# Swap by swap on a transposase domain: a minibinder case study

The target is a transposase IS200-like domain-containing protein from Planctomycetota; the sequence shown may be one domain of it. Transposases of this family help mobile DNA move between sites.

Target sequence: MSHRKQIKHHHEPGHLHEFTFSTCCRRPLLTNDTWREKLAATLDVSNREFRFQLVAFVFMPEHLHLLTYPLDERPRFGEYLAHIKQPFSKQIKEILVESHSRLLEQLTVQERPGKSCFRFWQEGPGYDRNITSHNAIVSAIEYIHENPLRRGLCRRAVDWKWSSARYYLNVPPRQQEANLPFIHGLPDGALD

The site combines several surfaces. One target helix offers Val138, Ile141, Glu142 and Glu146, mixing greasy patches with negative charge. Nearby lie Arg156 and Ala157, the stretch from Tyr167 to Val171, and the tail residues Leu191 and Asp192.

The binder is a 63-residue minibinder. Its helix 2 and helix 3 supply most of the interface.

Starting design: DAEIEFLRRIARAGPSDISPFILEAARSAKNDMSPRNLKLAVRLAERYLARRDDDDDDDDDRR

A model of the two together, with the target as the first chain:
Amino acid sequence: MSHRKQIKHHHEPGHLHEFTFSTCCRRPLLTNDTWREKLAATLDVSNREFRFQLVAFVFMPEHLHLLTYPLDERPRFGEYLAHIKQPFSKQIKEILVESHSRLLEQLTVQERPGKSCFRFWQEGPGYDRNITSHNAIVSAIEYIHENPLRRGLCRRAVDWKWSSARYYLNVPPRQQEANLPFIHGLPDGALD
Amino acid sequence: DAEIEFLRRIARAGPSDISPFILEAARSAKNDMSPRNLKLAVRLAERYLARRDDDDDDDDDRR
């Protein structure tokens, strides 16, 4: 299963990529503000290390969407994604161990006899969509920011803190918000 | 200028239930919005109009 992920990413320079990851068994695990802040910090680290620019995002209770612009001609997609998912999962496991949480047991699965592992994220590569047109960029941005509304989590996109909607709608504060990932915005010429 | 005026017309004319994020974006348009974000808002508003034109039969047919 894991070996299939290594051969799938297609990229041409100037293209954006939309990624979606889900929590294990679609559990609503991304409802804790402290955990979402840790995820944002981990995302910032991976974006910097692997030279991805965050264009748009949303953290939903059981999944997230990222719209990204890789700067390198041959982006390291697998490592980029792993450096978001794995360090965050480790931090959450440590929290659950220290607090003696029953959730730790619920998120521990047996891979084979005698081998158990902690799984915060749904196994597999998730979703990766190569974005090649102006209409697809605009559609992805609309979809990402409308997601909390369609799920009934808020009445306006700007009322959901855990997305880039406030950045694009120029809502005060207009600068990068503390505890959210750094939002680079659209690359120059993306909608030309 | 012309782009802000266009967005303001979209913000006033559109029903909020069809494209809520697009209408929020149009309502948020101000002179100090970055050029890239303003262009995005315009592109979103164009999607709204295209969507409305495709659905523009009689009003009763839609509701």

Structures and outcomes alike are computed, not measured: every effect on binding reported here comes from a model's judgment of the interface, not from an experiment. Each design is compared with the incumbent, the best so far. A design that ranks higher becomes the incumbent and its swaps carry forward; otherwise its swaps are dropped.

## 1. Positions 22 and 32

What do isoleucine 22 to valine, in helix 2, and aspartate 32 to asparagine, in a loop, do together?

Prediction: the pair outperforms the starting design in silico and becomes the incumbent. Val22 still rests against target Glu142, while Asn32 gives up a hydrogen bond to target Asn170 and a salt bridge with target Arg174. The unchanged binder Ser19 now hydrogen-bonds to target Glu142 and Glu146. That new polar link may help, but the contacts don't show which swap matters.

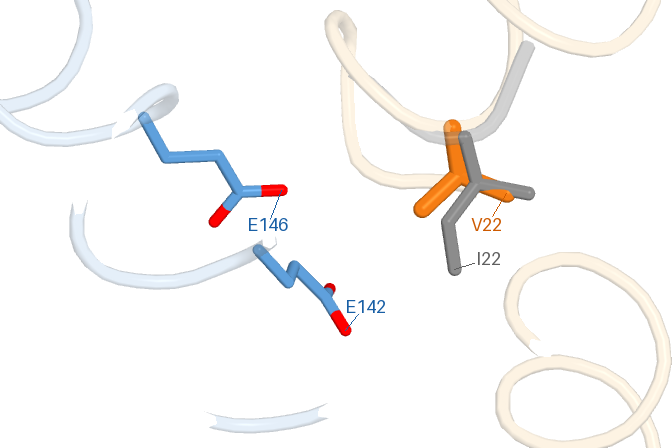
Isoleucine 22 to valine near target Glu142 and Glu146, with the old side chain gray, the new one orange and the target's residues blue. Only one of the repeated predictions is pictured each time, with dashes for its possible hydrogen bonds; the text goes by what most predictions agree on, which may be fewer bonds.

## 2. Positions 19 and 61

How does the incumbent respond to serine 19 to threonine, just before helix 2, and aspartate 61 to serine, in the tail?

Prediction: this is a far poorer predicted binder. Ser19 had hydrogen bonds to target Glu142 and Glu146; residue 61 had no steady contact. The model can't place the new design reliably, and since threonine keeps a hydroxyl, the contacts don't explain the drop.

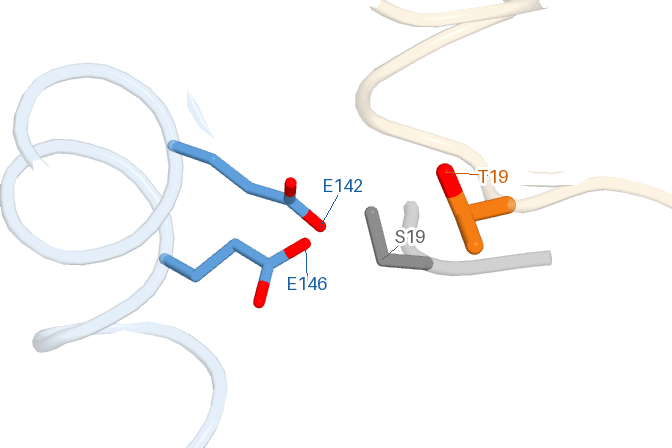
Serine 19 to threonine, laid onto the earlier pose near target Glu142 and Glu146.

## 3. Positions 36 and 40

Both residues sit in helix 3. What follows from arginine 36 to asparagine and leucine 40 to phenylalanine?

Prediction: the design underperforms in silico. Asn36 keeps a hydrogen bond to the backbone of target Leu186, but only a hydrogen bond replaces Arg36's salt bridge with target Asp188. Phe40 still meets target Val138, Ile141 and Tyr168, yet loses Leu191. One likely factor is that asparagine carries no charge to pair with Asp188.

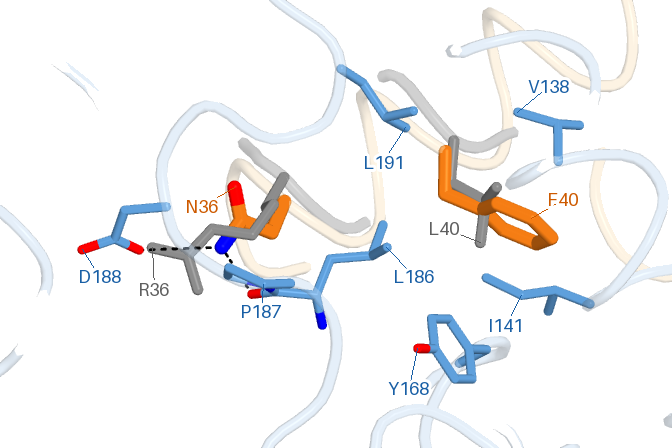
Arginine 36 to asparagine and leucine 40 to phenylalanine, near target Val138, Tyr168, Asp188 and Leu191.

## 4. Positions 24, 36 and 39

Can glutamine stand in for charge at three places: glutamate 24 to glutamine in helix 2, with arginine 36 to glutamine and lysine 39 to glutamine in helix 3?

Prediction: the combined effect is strongly negative, and no trustworthy pose emerges. In the incumbent, Glu24 hydrogen-bonds to the backbone of target Ala157 and Val158, while Arg36 and Lys39 form salt bridges with target Asp188 and Asp192. Neutral glutamine can't form those salt bridges, a plausible part of the loss.

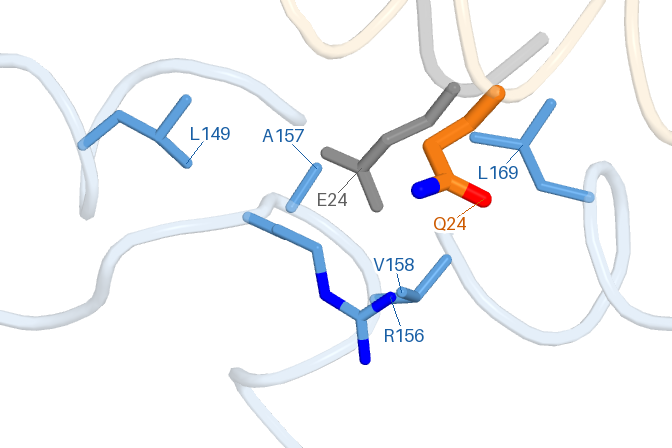
Glutamate 24 to glutamine near target Arg156, Ala157, Val158 and Leu169.

## 5. Positions 39, 40 and 51

Helix 3 again: what do lysine 39 to arginine, leucine 40 to phenylalanine and arginine 51 to lysine do?

Prediction: the trio ranks far lower than the incumbent. Arg39 keeps the salt bridge with target Asp192 but loses Leu191. Phe40 holds its neighbors and adds target Leu186. Lys51 drops the salt bridge Arg51 had with target Glu142. Lysine is also positive, so charge alone can't account for that loss, and the contacts leave the size of the fall unexplained.

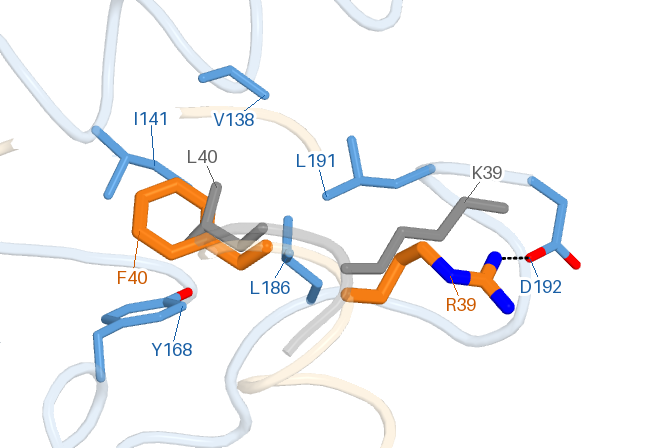
Lysine 39 to arginine and leucine 40 to phenylalanine, near target Tyr168, Leu186, Leu191 and Asp192.

## 6. Positions 20, 22 and 43

What if the surface changes more sharply, with proline 20 to tyrosine and valine 22 to tyrosine in helix 2, and arginine 43 to leucine in helix 3?

Prediction: the set is predicted to be highly damaging, and its pose is unreliable. Pro20 had touched target Leu149, and Val22 target Glu142. Arg43 had lain along target Val138 and Leu191 and hydrogen-bonded to Leu191's backbone. Leucine's side chain can't make that hydrogen bond, which may contribute.

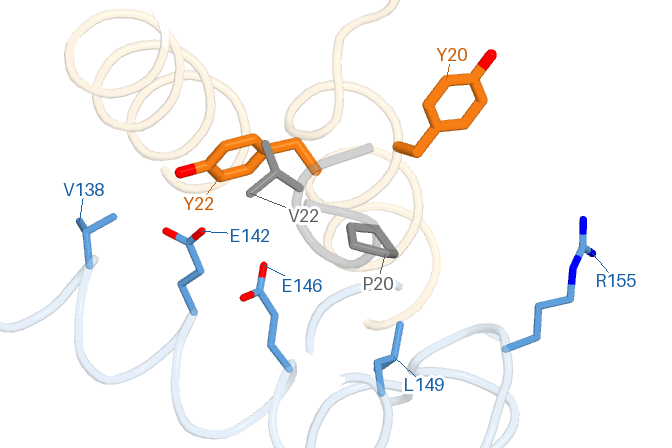
Proline 20 to tyrosine and valine 22 to tyrosine, laid onto the earlier pose near target Glu142, Glu146 and Leu149.

## 7. Positions 44, 47 and 51

Farther along helix 3, what do leucine 44 to valine, arginine 47 to histidine and arginine 51 to methionine bring?

Prediction: a far poorer predicted binder, without a dependable pose. Leu44 had covered target Val138 and Glu142. Arg47 and Arg51 had both formed salt bridges with Glu142, and Arg47 also hydrogen-bonded to target Ser139. Uncharged methionine can't replace Arg51's salt bridge, one probable cost among three swaps.

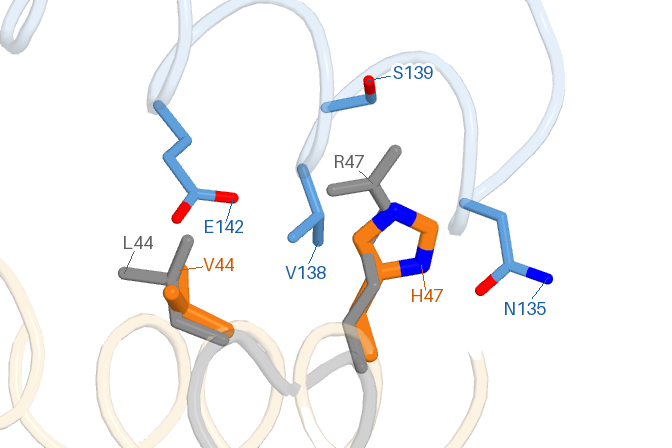
Leucine 44 to valine and arginine 47 to histidine, near target Asn135, Val138, Ser139 and Glu142.

## 8. Positions 19, 21 and 25

How does the start of helix 2 take serine 19 to histidine, phenylalanine 21 to histidine and alanine 25 to arginine?

Prediction: the design falls far behind the incumbent in silico. The binder adopts a different pose, in which none of the three new residues has a steady target contact. Phe21 had nestled among target Glu142, His145, Glu146, Ala157, Ala165 and Leu169. Histidine is smaller and more polar, so it may suit the greasy part of that pocket less well.

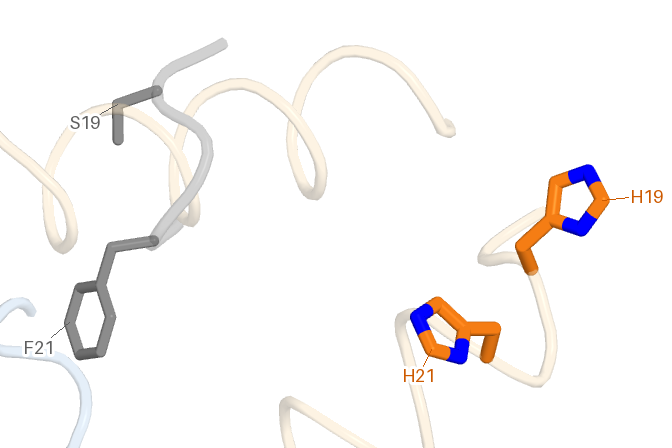
Serine 19 to histidine and phenylalanine 21 to histidine, with the old binder laid onto the new pose and no target residue close enough to be drawn.

## 9. Positions 24 and 36

What becomes of the interface with glutamate 24 to isoleucine in helix 2 and arginine 36 to asparagine in helix 3?

Prediction: the pair is predicted to be severely damaging, and the model settles on no reliable pose. Glu24 had bonded to the backbone of target Ala157 and Val158, and Arg36 had paired with target Asp188. Isoleucine's side chain can't hydrogen-bond, a likely contributor, though Asn36 changes at the same time.

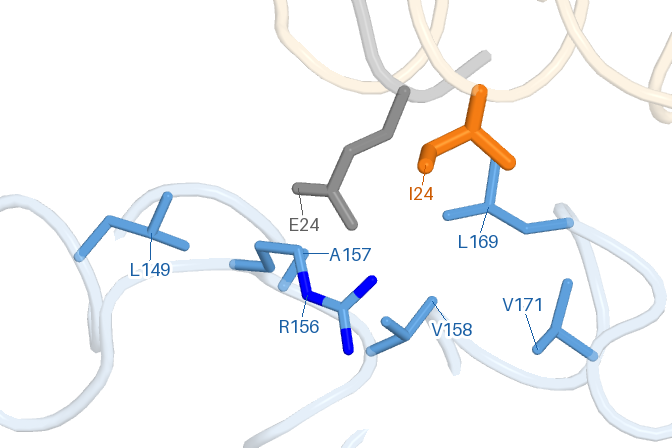
Glutamate 24 to isoleucine, laid onto the earlier pose near target Arg156, Ala157, Val158 and Leu169.

## 10. Positions 39 and 47

Two positive residues of helix 3 change here. What do lysine 39 to valine and arginine 47 to aspartate do?

Prediction: the effect is strongly negative, again with no pose to rely on. Lys39 had a salt bridge with target Asp192, and Arg47 had one with target Glu142. Aspartate would bring negative charge toward Glu142, so repulsion is a reasonable suspect.

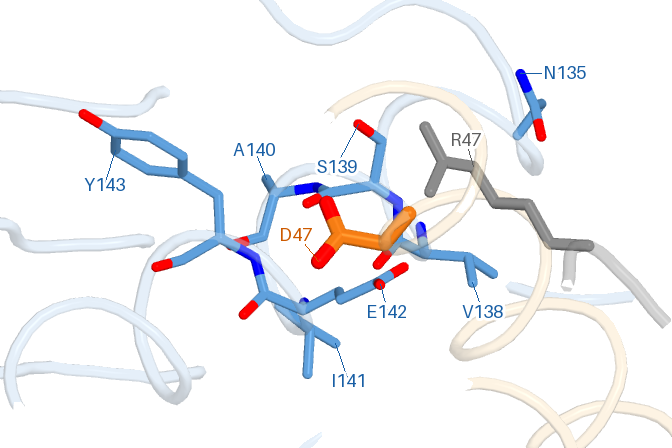
Arginine 47 to aspartate, laid onto the earlier pose near target Val138, Ser139 and Glu142.

## 11. Positions 13, 28 and 33

What happens with alanine 13 to isoleucine in a loop, serine 28 to alanine in helix 2 and methionine 33 to proline in the next loop?

Prediction: this is a better predicted binder, and the new incumbent. Ile13 and Pro33 have no steady target contact, and Ala28 only grazes target Leu169 and Val171. The visible change is at unchanged Arg36, which leaves target Leu186 and now hydrogen-bonds to Tyr167, both side chain and backbone. The contacts don't show which swap is responsible.

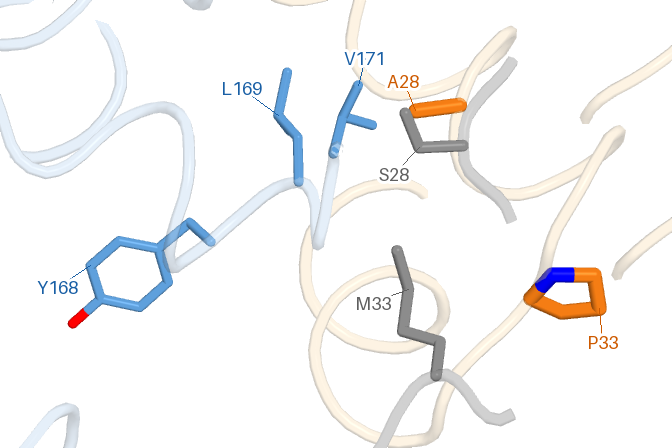
Serine 28 to alanine and methionine 33 to proline, near target Tyr168, Leu169 and Val171.

## 12. Positions 19, 36 and 43

How does the new incumbent take serine 19 to threonine before helix 2, with arginine 36 to glutamate and arginine 43 to alanine in helix 3?

Prediction: it ranks far lower. Thr19 keeps its hydrogen bond to target Glu142 but not Glu146. Glu36 leaves target Tyr167 and Tyr168 and only brushes Arg174. Ala43 still meets target Val138 but loses Leu191; its small, nonpolar side chain can't replace arginine's hydrogen bond, probably part of the cost.

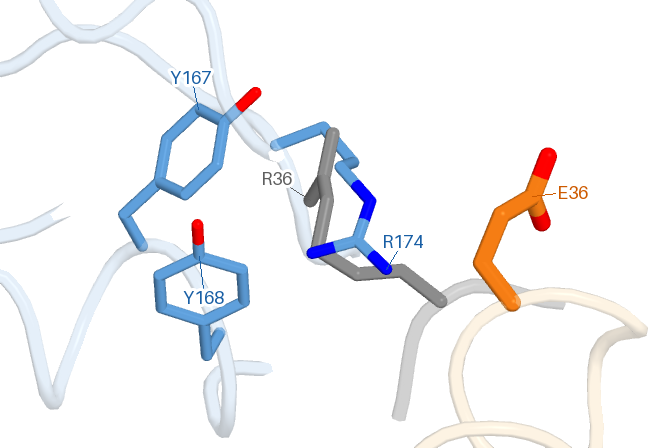
Arginine 36 to glutamate near target Tyr167, Tyr168 and Arg174.

## 13. Positions 21, 28 and 62

What do phenylalanine 21 to glutamine and alanine 28 to glutamine in helix 2, plus arginine 62 to histidine in the tail, do?

Prediction: the design greatly underperforms in silico, and its pose can't be trusted. Phe21 had filled the space among target Glu142, His145, Ala157 and Leu169, while residues 28 and 62 made only light contacts. Glutamine lacks phenylalanine's greasy aromatic ring, which may be part of the problem.

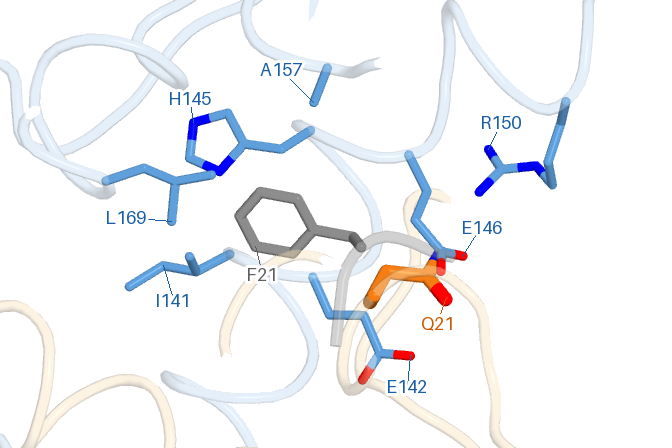
Phenylalanine 21 to glutamine, laid onto the earlier pose near target Glu142, His145, Ala157 and Leu169.

## 14. Positions 36 and 47

What if helix 3 loses two positive charges through arginine 36 to glutamate and arginine 47 to isoleucine?

Prediction: a poorer predicted binder, with a shifted pose. Glu36 gives up target Tyr167 and Tyr168. Ile47 still covers target Asn135 and Val138 but loses the hydrogen bonds to Asn135 and Ser139 and the salt bridge with Glu142. Isoleucine can supply the greasy contact but not the charge, which fits the decline.

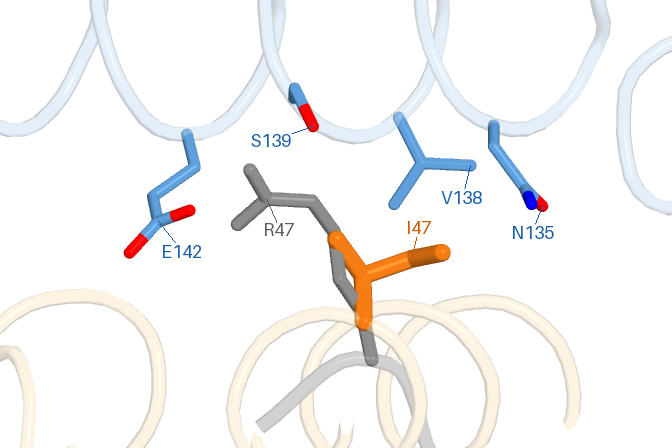
Arginine 47 to isoleucine near target Asn135, Val138, Ser139 and Glu142.

## 15. Positions 22, 24 and 34

Can valine 22 to serine and glutamate 24 to glutamine in helix 2 work alongside serine 34 to glutamate in the following loop?

Prediction: the trio is predicted to be damaging. Ser22 gains a hydrogen bond to target Glu142, and residue 34 stays at the edge of Asn170. Gln24 keeps target Leu169 but loses Arg156, Ala157 and both backbone hydrogen bonds. Losing glutamate's negative charge beside Arg156 may matter here.

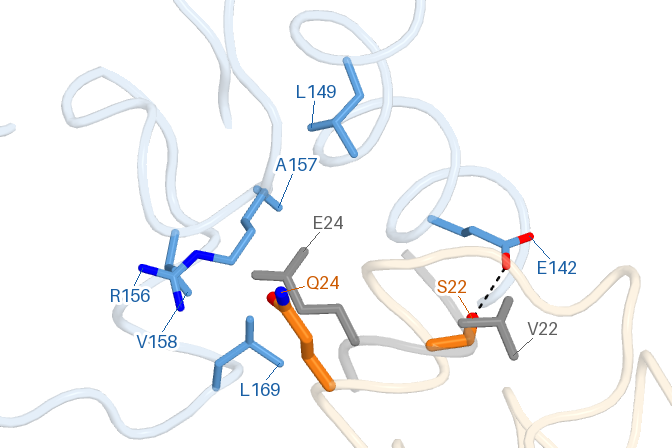
Valine 22 to serine and glutamate 24 to glutamine, near target Glu142, Arg156, Ala157 and Leu169.

## 16. Positions 19 and 62

What do serine 19 to glutamine, before helix 2, and arginine 62 to methionine, in the tail, change?

Prediction: the pair is predicted to be tolerated, ranking about level, so the incumbent stays. Gln19 only skims target Glu142 and Glu146, and Met62 loses a faint contact with Arg129. Elsewhere, binder Arg43 reaches target His134 and Arg51 forms a salt bridge with Glu142; these gains may offset the weakened contacts.

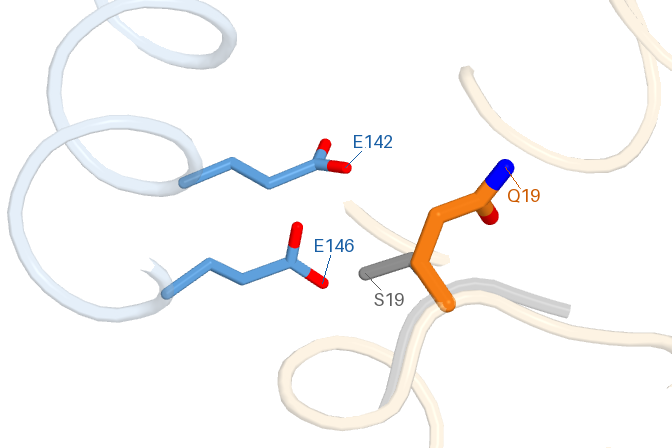
Serine 19 to glutamine near target Glu142 and Glu146.

## 17. Positions 16, 19 and 36

What comes of serine 16 to alanine and serine 19 to threonine in the loop before helix 2, with arginine 36 to glutamate in helix 3?

Prediction: the design is a far poorer predicted binder. Residue 16 has no steady contact before or after. Thr19 keeps only the hydrogen bond to target Glu142. Glu36 forms a salt bridge with target Arg174, a match of opposite charges, but loses Tyr167 and Tyr168. The new bridge apparently doesn't make up for what is lost.

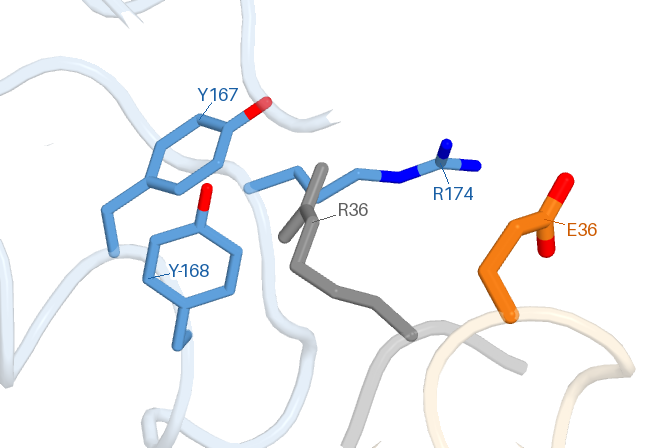
Arginine 36 to glutamate near target Tyr167, Tyr168 and Arg174.

## 18. Positions 19, 24 and 37

How do serine 19 to asparagine before helix 2, glutamate 24 to lysine in helix 2 and asparagine 37 to glutamate in helix 3 fare together?

Prediction: the effect is strongly negative, with no reliable pose. Ser19 had bonded to target Glu142 and Glu146, Glu24 to the backbone of Ala157 and Val158, and Asn37 to the backbone of Leu169. Lysine would put positive charge near target Arg156, so repulsion may contribute.

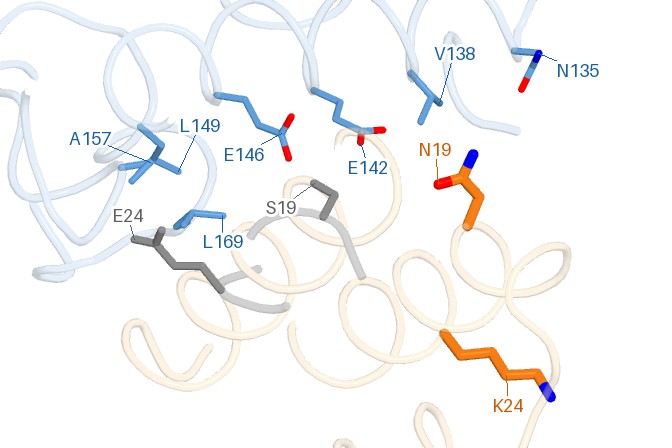
Serine 19 to asparagine and glutamate 24 to lysine, laid onto the earlier pose near target Glu142, Glu146, Ala157 and Leu169.

## The best design

The design from trial 11 remains the incumbent. It carries valine 22, asparagine 32, isoleucine 13, alanine 28 and proline 33, and is a far better predicted binder than the starting design.

Final design: DAEIEFLRRIARIGPSDISPFVLEAARAAKNNPSPRNLKLAVRLAERYLARRDDDDDDDDDRR

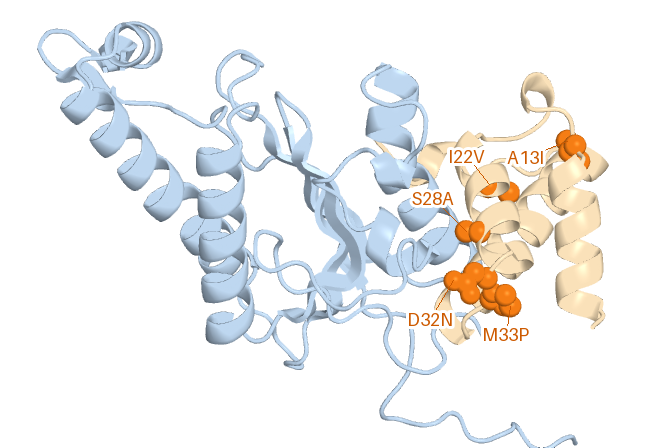
The whole final complex, with the target pale blue, the binder pale orange and the side chains that differ from the start as orange spheres.

## What this target wants from a binder

Nearly every lesson here comes from combined swaps, so each is a leaning, not a proof.

In helix 2, the predictions favor a large aromatic at 21, set among target Glu142, His145, Ala157 and Leu169; histidine and glutamine both appear in much poorer designs. They favor glutamate at 24, beside Arg156 and the backbone of Ala157 and Val158, over glutamine, isoleucine or lysine. A small greasy residue suits 22.

In helix 3, they favor arginine at 47, which pairs with target Glu142 while covering Val138, and arginine at 36, which reaches Tyr167. Every replacement tried at either position sits in a lower-ranked design. Lysine at 39, facing Asp192, leucine at 40 and 44, arginine at 43 and asparagine at 37 are also best kept.

Position 19 is harder to read: serine is favored and glutamine looks tolerated, but threonine recurs in much poorer designs for no clear reason. The gains came with swaps that have few direct contacts, so residues at the rim deserve exploration too. What to avoid is clearer: negative charge facing Glu142, positive charge beside Arg156, and polar stand-ins for the aromatic at 21.